# Reading a strand-and-loop interface on a bacterial nucleotidyltransferase domain

The target is a polymerase nucleotidyl transferase domain-containing protein from Bacteria, a family known for transferring nucleotides onto other molecules. The binder, a 65-residue minibinder, covers a mostly greasy surface built from two neighboring pieces: a helix that offers small and aliphatic side chains beside a positively charged arginine, and a strand near the end of the chain. A short helical corner with a tyrosine and a tryptophan borders this patch. Every gain or loss described here reflects how a structure prediction model scores the modelled interface; the structures are computed too, and nothing is measured.

Target sequence: MPPLAEPIPAGRDSRTARVPAIEAAMIREVTGRLVAALAPERVLLFGSYAWGSPDADSDLDLYLIVADDAEPAHRIARRGHLALRGLKVPVDLIVRTHSESARNALAVSSLDYEVLQRGVPLYG

Starting binder sequence: MKYEAEILPNGWLRVTFEDGSVFIFELFEEDGEPHVVFVIALPFGKEPSEEQVEVALEAYERAAQ

The two are predicted to dock like this:
Amino acid sequence: MPPLAEPIPAGRDSRTARVPAIEAAMIREVTGRLVAALAPERVLLFGSYAWGSPDADSDLDLYLIVADDAEPAHRIARRGHLALRGLKVPVDLIVRTHSESARNALAVSSLDYEVLQRGVPLYG
Amino acid sequence: MKYEAEILPNGWLRVTFEDGSVFIFELFEEDGEPHVVFVIALPFGKEPSEEQVEVALEAYERAAQ
């Protein structure tokens, strides 16, 4: 991988012409709503906002780790989307139990491994 | 004030202080002046003090060298 370095030069250039991205305050709002609604162990940012070049069509990609004895992950994800209702931000939620995340991450080619290695922690 | 700073893959700055608190900032430059924008704290819910924001700006300027 490259390089990642390519998106970085923007930090030294004028950002007044930057393509619209989700504002920092919105990231805090989304995180706060998800924490309040779901009581996750961890929330991590991944995808283009964490290591790429997001644009106006990019989703805010979030990876949530919840306790093993929580309700089924699809129901947690549904509750998460309901908690974000009214926000004008496209959010993609991946929900894992603690054991599921650890098990999946044993495969170095998995998304779980990549998120745990390169994701930006937002909570936990 | 002692700290460690790291530029993340997306260009954000993570600053870790001795007490274990972590603040993440978005970096940008406007009209030749460096700026930092507070993104999130670990633990969640805290805001950086004025001194911590100044530390983040200093760290950004050092990274620019």

On the target, the helix contributes A24, I27, R28, T31 and G32, the strand contributes V120 to Y123, and the corner contributes Y49 to W51. In the starting binder, W12 reaches I27, L45 and V120 of the target, while L8 also touches V120. N10 sits in a loop facing Y49 and A50. Strand 4 of the binder runs along the helix: F38 meets R28, I40 meets T31 and L122, and L42 meets P121, L122 and Y123. Just beyond it, loop residue F44 covers T31, G32 and Y123. This starting binder is the first current lead.

## L8I + F38H + K46L

Problem: The mutant combines L8I on strand 1, F38H on strand 4 and K46L in a loop. How does it compare with the current lead?

Solution: It ranks far lower, so the starting binder remains the lead. There, L8 rests on the target's V120, F38 lies against the target's R28 and also bonds to it through its backbone, and K46 has no lasting contact. For the mutant, the model finds no placement it trusts. With three mutations made together, the blame cannot be assigned to any one of them.

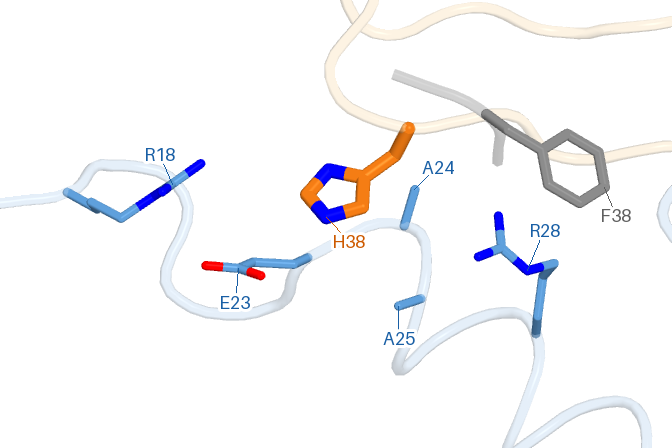
Close-up of F38H, with the old side chain in gray, the new one in orange and target residues R18, E23, A24, A25 and R28 in blue. The close-ups each come from a single predicted structure, whose polar contacts are dashed; some don't hold up in repeat predictions, and the text doesn't count them.

## F38I

Problem: Strand 4 now carries a single mutation, F38I. Does a branched aliphatic side chain serve as well as phenylalanine?

Solution: The calculation strongly disfavors it, and the lead is unchanged. F38 covers the target's R28 with its ring, while its backbone supplies a hydrogen bond to the same residue. With I38 the predicted placement is no longer dependable. A likely reason is the loss of the aromatic ring, which suits a positively charged arginine better than a plain aliphatic group does.

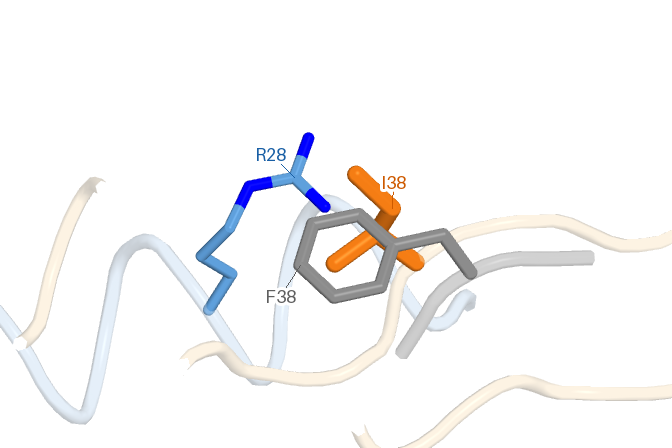
Close-up of F38I beside the target's R28.

## F38V

Problem: F38V puts a still smaller aliphatic side chain at the same place. What happens?

Solution: This mutant underperforms the lead in silico, though by less than F38I does, and it is not carried forward. Once more the model cannot settle the binder reliably against the target's R28. Valine, like isoleucine, has no ring, which probably matters here. The contacts do not explain why the smaller of the two falls less far.

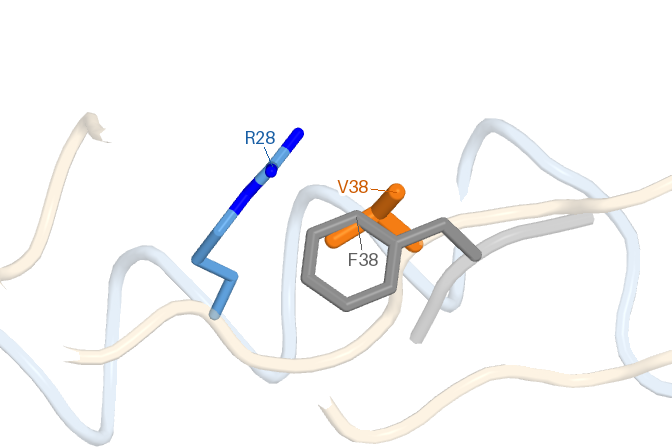
Close-up of F38V beside the target's R28.

## L8I + L27R + F38H

Problem: L8I and F38H return, this time with L27R on strand 3. How does this combination rank?

Solution: It scores above the starting binder and becomes the current lead. I8 keeps the contact with the target's V120, and H38 keeps both the side-chain contact and the backbone hydrogen bond to R28. R27 has no lasting contact with the target, and neither did L27. The binder shifts: its E26 and F28 now meet the target's P20, while P9 leaves W51, V39 leaves A24, and N10 loses a backbone bond to A50. Histidine is also aromatic, which may be why it can stand in for phenylalanine, but the gain belongs to the set and not to any one mutation.

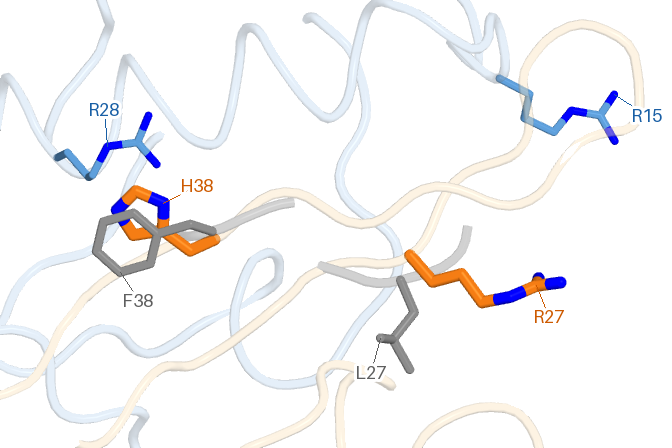
Close-up of F38H and L27R with target residues R15 and R28.

## W12P + F28L + F44L

Problem: Three aromatic side chains are replaced at once, by W12P on strand 2, F28L on strand 3 and F44L in the loop after strand 4. Can the interface do without them?

Solution: The mutant ranks far worse, and the lead stays. In the lead, W12 spans I27, L45 and V120 of the target, F28 touches P20, and F44 reaches R28, T31, G32 and Y123. The mutant has no trustworthy placement. Much greasy aromatic surface disappears together, which plausibly weakens the predicted fit, but the separate shares are unknown.

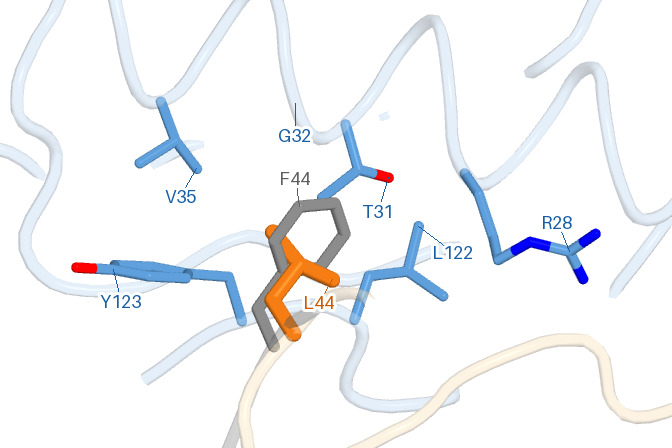
Close-up of F44L, with the variant laid onto the earlier design's pose, and target residues R28, T31, G32, V35, L122 and Y123.

## N10V + I24Y

Problem: N10V changes the loop that faces the target's corner, and I24Y enlarges a side chain on strand 3. Do the two together help?

Solution: They rank below the lead, which is kept. N10 uses its side chain to bond to the backbone of the target's Y49, and it also touches A50. V10 instead meets A24 and I27 and bonds to Y49 backbone to backbone, in a different pose. Y24 gains firm contact with V120 and P121, where I24 had only a glancing one. The extra contact does not rescue the score; valine's inability to form the side-chain hydrogen bond is one possible reason.

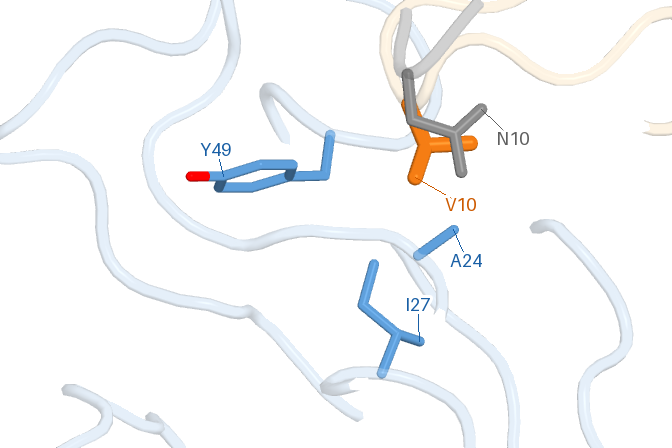
Close-up of N10V, with the old binder laid onto the new pose, and target residues A24, I27 and Y49.

## E30L

Problem: E30L swaps a charged side chain on strand 3 for a greasy one. Does the calculation notice?

Solution: Hardly: the mutant scores level with the lead and is not adopted. Neither E30 nor L30 has a lasting contact with the target, which probably explains the flat result. One contact does change elsewhere, as the binder's F44 no longer touches the target's R28.

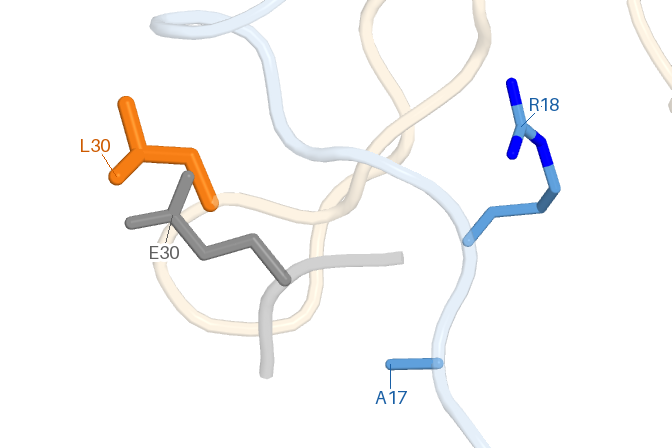
Close-up of E30L with target residues A17 and R18.

## E26Y + L42V + F44V

Problem: E26Y on strand 3 joins two trims to valine, L42V on strand 4 and F44V in the following loop. What does the combination do?

Solution: It is heavily disfavored by the calculation, and the lead survives. E26 touches the target's P20 but sits near E23, a residue of like charge. L42 covers P121 and L122, and F44 fills the area around R28, T31, G32 and Y123. No reliable placement emerges for the mutant. The two valines offer less greasy surface, a plausible handicap, though E26Y may contribute as well.

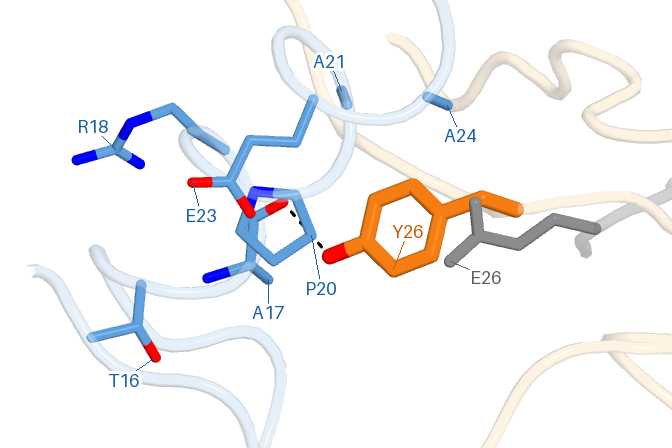
Close-up of E26Y with target residues T16, A17, R18, P20, A21, E23 and A24.

## E26I

Problem: E26I acts alone, removing the negative charge that lies near the target's E23. Is this a relief?

Solution: No, the mutant falls far below the lead, which remains in place. On paper the mutation removes a repulsion and could keep a greasy contact with the target's P20, yet the model loses confidence in the whole placement. The listed contacts do not explain this. The result warns against judging a mutation from one unfavorable charge pair.

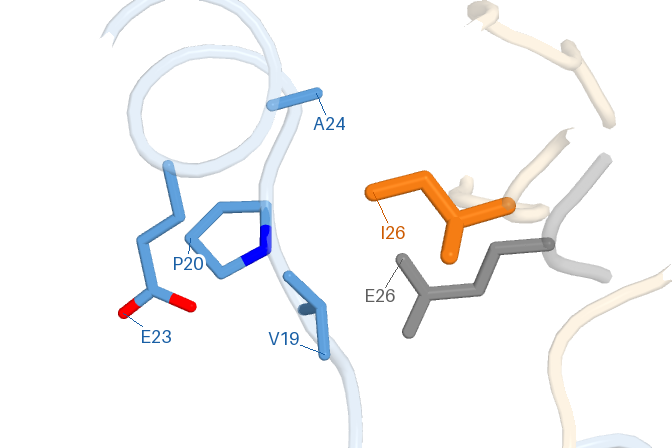
Close-up of E26I with target residues V19, P20, E23 and A24.

## N10V

Problem: N10V is now tested without I24Y. How does valine alone fare in this loop?

Solution: It ranks lower than the lead and is set aside. The side-chain hydrogen bond from N10 to the backbone of the target's Y49 is gone, as is the contact with A50; V10 simply rests against Y49. The binder's V39 gains A24, but E26 and F28 both lose P20. Valine has no polar group to replace the lost bond, a likely part of the cost.

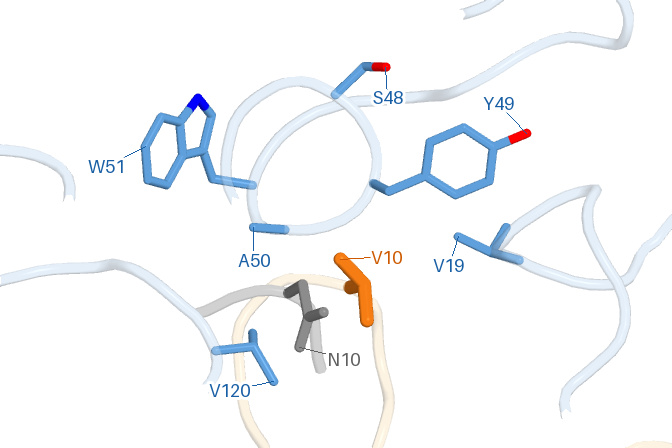
Close-up of N10V with target residues V19, S48, Y49, A50, W51 and V120.

## N10Q + E29L + F44I

Problem: N10Q keeps the amide but lengthens the side chain, E29L removes a charge on strand 3, and F44I replaces a ring with a branched aliphatic group. Where does the mutant land?

Solution: It lands far below the lead, so nothing is carried forward. N10 and F44 both have clear jobs in the lead, at Y49 and A50 of the target and around its T31 and Y123, whereas E29 has no lasting contact. The model gives no dependable pose. Losing the ring at position 44 may hurt, but glutamine's effect cannot be separated from it.

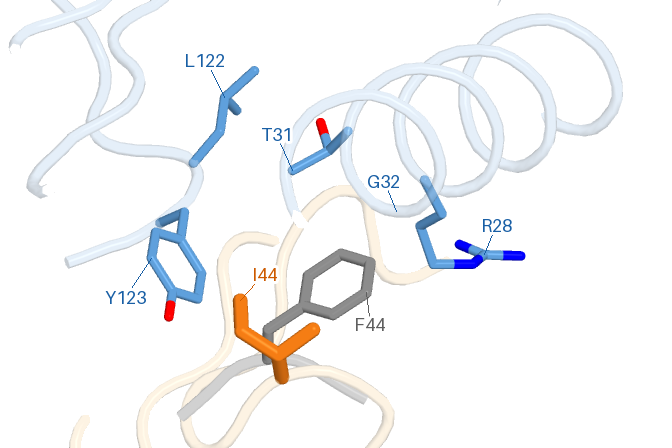
Close-up of F44I, with the variant laid onto the earlier design's pose, and target residues R28, T31, G32, L122 and Y123.

## H38S

Problem: H38S shrinks the lead's histidine to a small polar side chain. Is polarity enough beside the target's R28?

Solution: The mutant ranks far worse, and H38 stays. H38 covers R28 with its side chain and bonds to it through the backbone. With serine, the predicted placement becomes unreliable. Serine is polar but small and has no ring, so it probably cannot replace the lost side-chain contact.

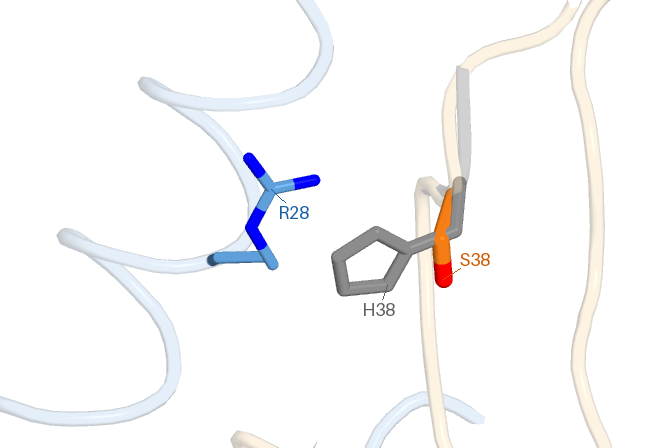
Close-up of H38S, with the variant laid onto the earlier design's pose, beside the target's R28.

## L42Y

Problem: L42Y sets a larger, aromatic side chain with a hydroxyl on strand 4, opposite the target's strand. Does it gain anything?

Solution: It gains a hydrogen bond, yet it trails the lead by a wide margin and is dropped. L42 lies against P121 and L122 of the target. Y42 bonds through its side chain to the backbone of P121, but the greasy contacts are no longer seen, the pose shifts, and the binder's F44 loses R28. Tyrosine is probably too bulky for a place that leucine fills well.

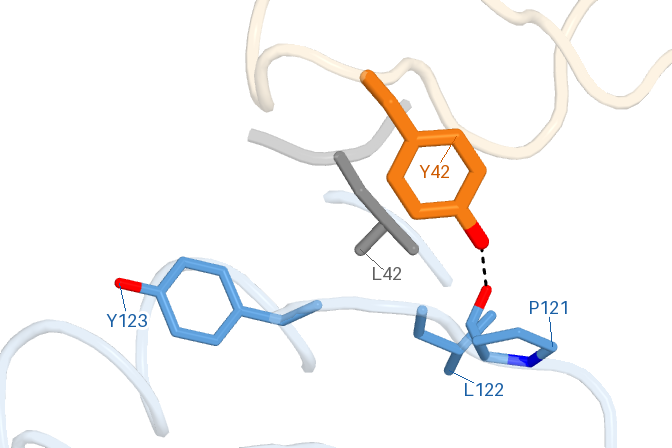
Close-up of L42Y with target residues P121, L122 and Y123.

## I8M + F44Y

Problem: I8M alters strand 1, and F44Y adds a hydroxyl to the loop's ring. Does the pair improve on the lead?

Solution: It underperforms in silico, and the lead holds. M8 still touches the target's V120. Y44 keeps T31, G32 and Y123 and adds side-chain hydrogen bonds to the backbones of R28 and G32. Meanwhile the pose shifts, and the binder's E26 and F28 lose P20. The new bonds evidently do not offset the other changes, and the contacts do not show which mutation costs more.

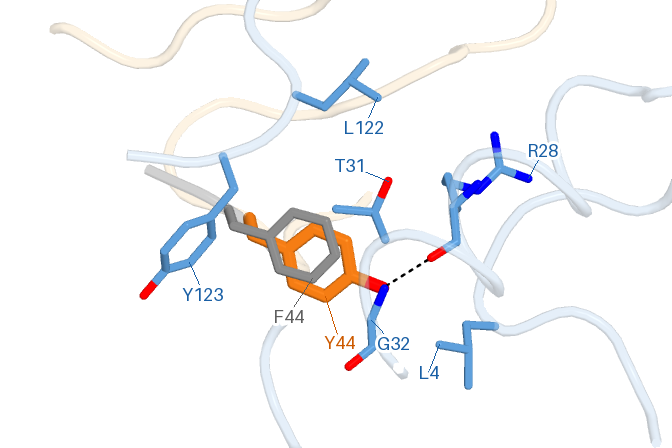
Close-up of F44Y with target residues L4, R28, T31, G32, L122 and Y123.

## K46L

Problem: K46L, seen earlier in a group, is now made alone on the current lead. What does it do to the score?

Solution: It is favored by the calculation, and the mutant becomes the current lead. Neither K46 nor L46 has a lasting contact with the target, and the binder's E26 even loses its touch on P20. The contacts therefore do not account for the gain. An effect within the binder itself is possible, but nothing here demonstrates it.

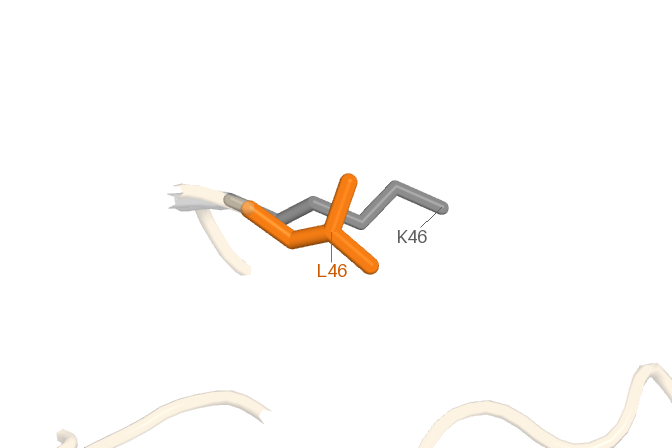
Close-up of K46L, with no target residue close enough to be drawn.

## H38Q

Problem: H38Q offers a longer polar side chain than serine, again without a ring. Can it hold the position?

Solution: It scores far below the lead and is rejected. Q38 retains the backbone hydrogen bond to the target's R28, but its side chain no longer covers that residue. The pose shifts, and the binder's F44 loses R28 too. Since the backbone bond survives, the missing aromatic contact is a reasonable suspect.

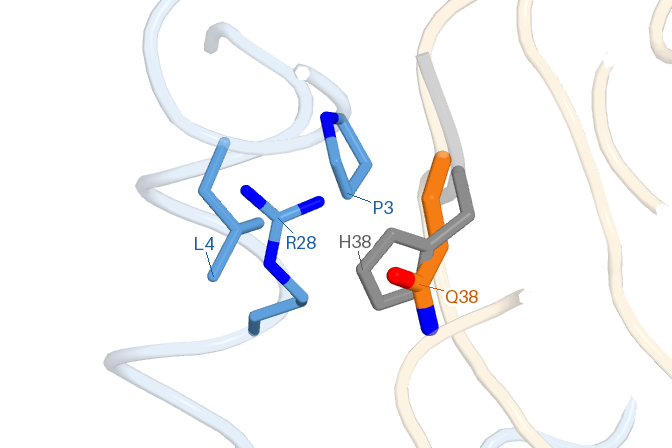
Close-up of H38Q, with the old binder laid onto the new pose, and target residues P3, L4 and R28.

## F44H

Problem: F44H keeps a ring but makes it more polar. Histidine is present at position 38 of the lead; does it also suit position 44?

Solution: The calculation disfavors it strongly, and F44 is retained. F44 touches R28, T31, G32 and Y123 of the target, and with histidine the placement is no longer reliable. A more polar ring probably suits this spot poorly, since it rewards greasy surface. An aromatic ring alone is evidently not sufficient.

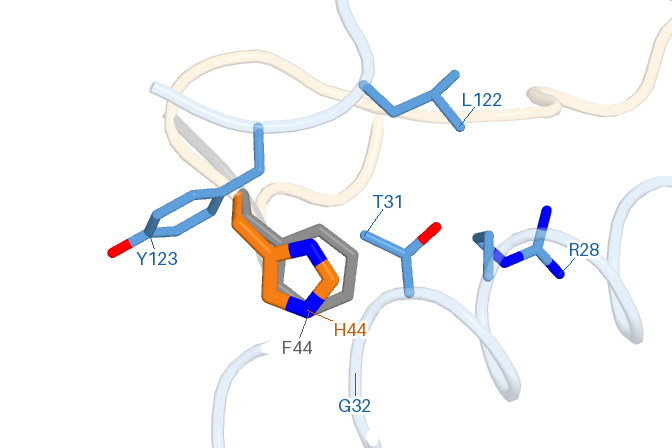
Close-up of F44H with target residues R28, T31, G32, L122 and Y123.

## H35K + A59V

Problem: H35K at strand 4 and A59V on helix 1 both lie away from the target. Can they still move the ranking?

Solution: They do: the mutant ranks higher than the lead and replaces it. None of the old or new side chains has a lasting contact with the target, though the pose shifts. The contacts leave the gain unexplained, and it cannot be divided between the two mutations.

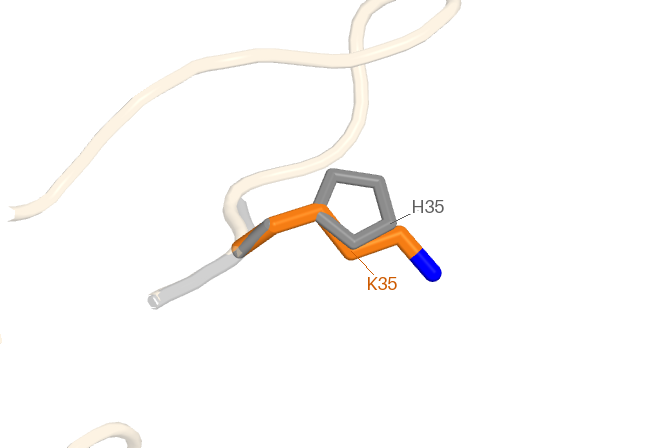
Close-up of H35K, with the old binder laid onto the new pose and no target residue close enough to be drawn.

## L42Q + F44Y

Problem: L42Q puts a polar amide on strand 4, while F44Y returns in the neighboring loop. How do they rank together?

Solution: The mutant ranks far worse, leaving the lead as it was. L42 covers P121, L122 and Y123 of the target, beside the patch held by F44. With both changed, no trustworthy pose is found. Glutamine is a polar replacement at a greasy contact, a likely burden, but F44Y may share the cost.

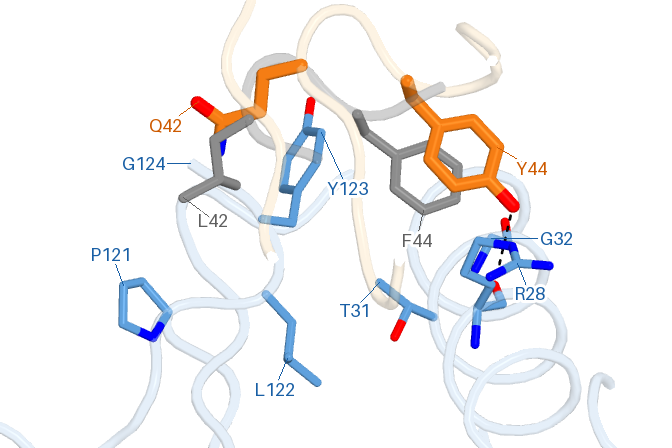
Close-up of F44Y and L42Q with target residues R28, T31, G32, P121, L122, Y123 and G124.

## The best design and what this target wants

The overall best is the mutant that gained H35K and A59V. Relative to the starting binder it carries L8I, L27R, H35K, F38H, K46L and A59V, and it ranks far better, with a confidently predicted interface.

Final binder sequence: MKYEAEIIPNGWLRVTFEDGSVFIFERFEEDGEPKVVHVIALPFGLEPSEEQVEVALEVYERAAQ

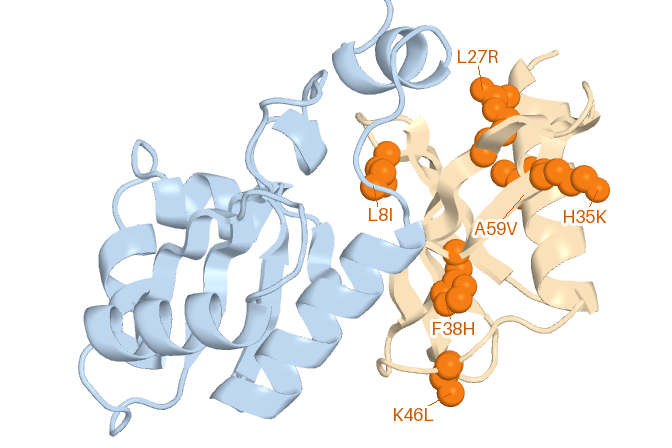
The whole final complex, with the target in pale blue, the binder in pale orange and the side chains that differ from the start as orange spheres.

The predictions favor a greasy core with a few exact polar contacts. Binder position 38 wants an aromatic side chain beside the target's R28: phenylalanine and histidine both appear in leads, while isoleucine, valine, serine and glutamine all rank lower. Whether histidine improves on phenylalanine is unsettled, because the two were never compared alone.

Position 44 favors phenylalanine against T31, G32 and Y123 of the target. Histidine alone is strongly disfavored; leucine, valine, isoleucine and tyrosine also lose, but always in company. Position 42 favors leucine against P121 and L122. Tyrosine alone ranks far lower there, and valine and glutamine appear only in losing combinations.

At position 10, asparagine is preferred for its side-chain bond to the backbone of Y49. Valine loses that bond and ranks lower; glutamine remains unresolved. W12 joins the target's helix to its strand and is best kept, although its only replacement, proline, came with other mutations. I40 supports the same greasy seam and was never varied.

Away from the contacts, the lessons are looser. K46L helps without touching the target, E30L changes little, and E26I is costly for no visible reason. The predictions thus favor keeping the aromatic and aliphatic contacts intact, distrusting a new hydrogen bond that disturbs them, and testing distant positions instead of assuming they are neutral.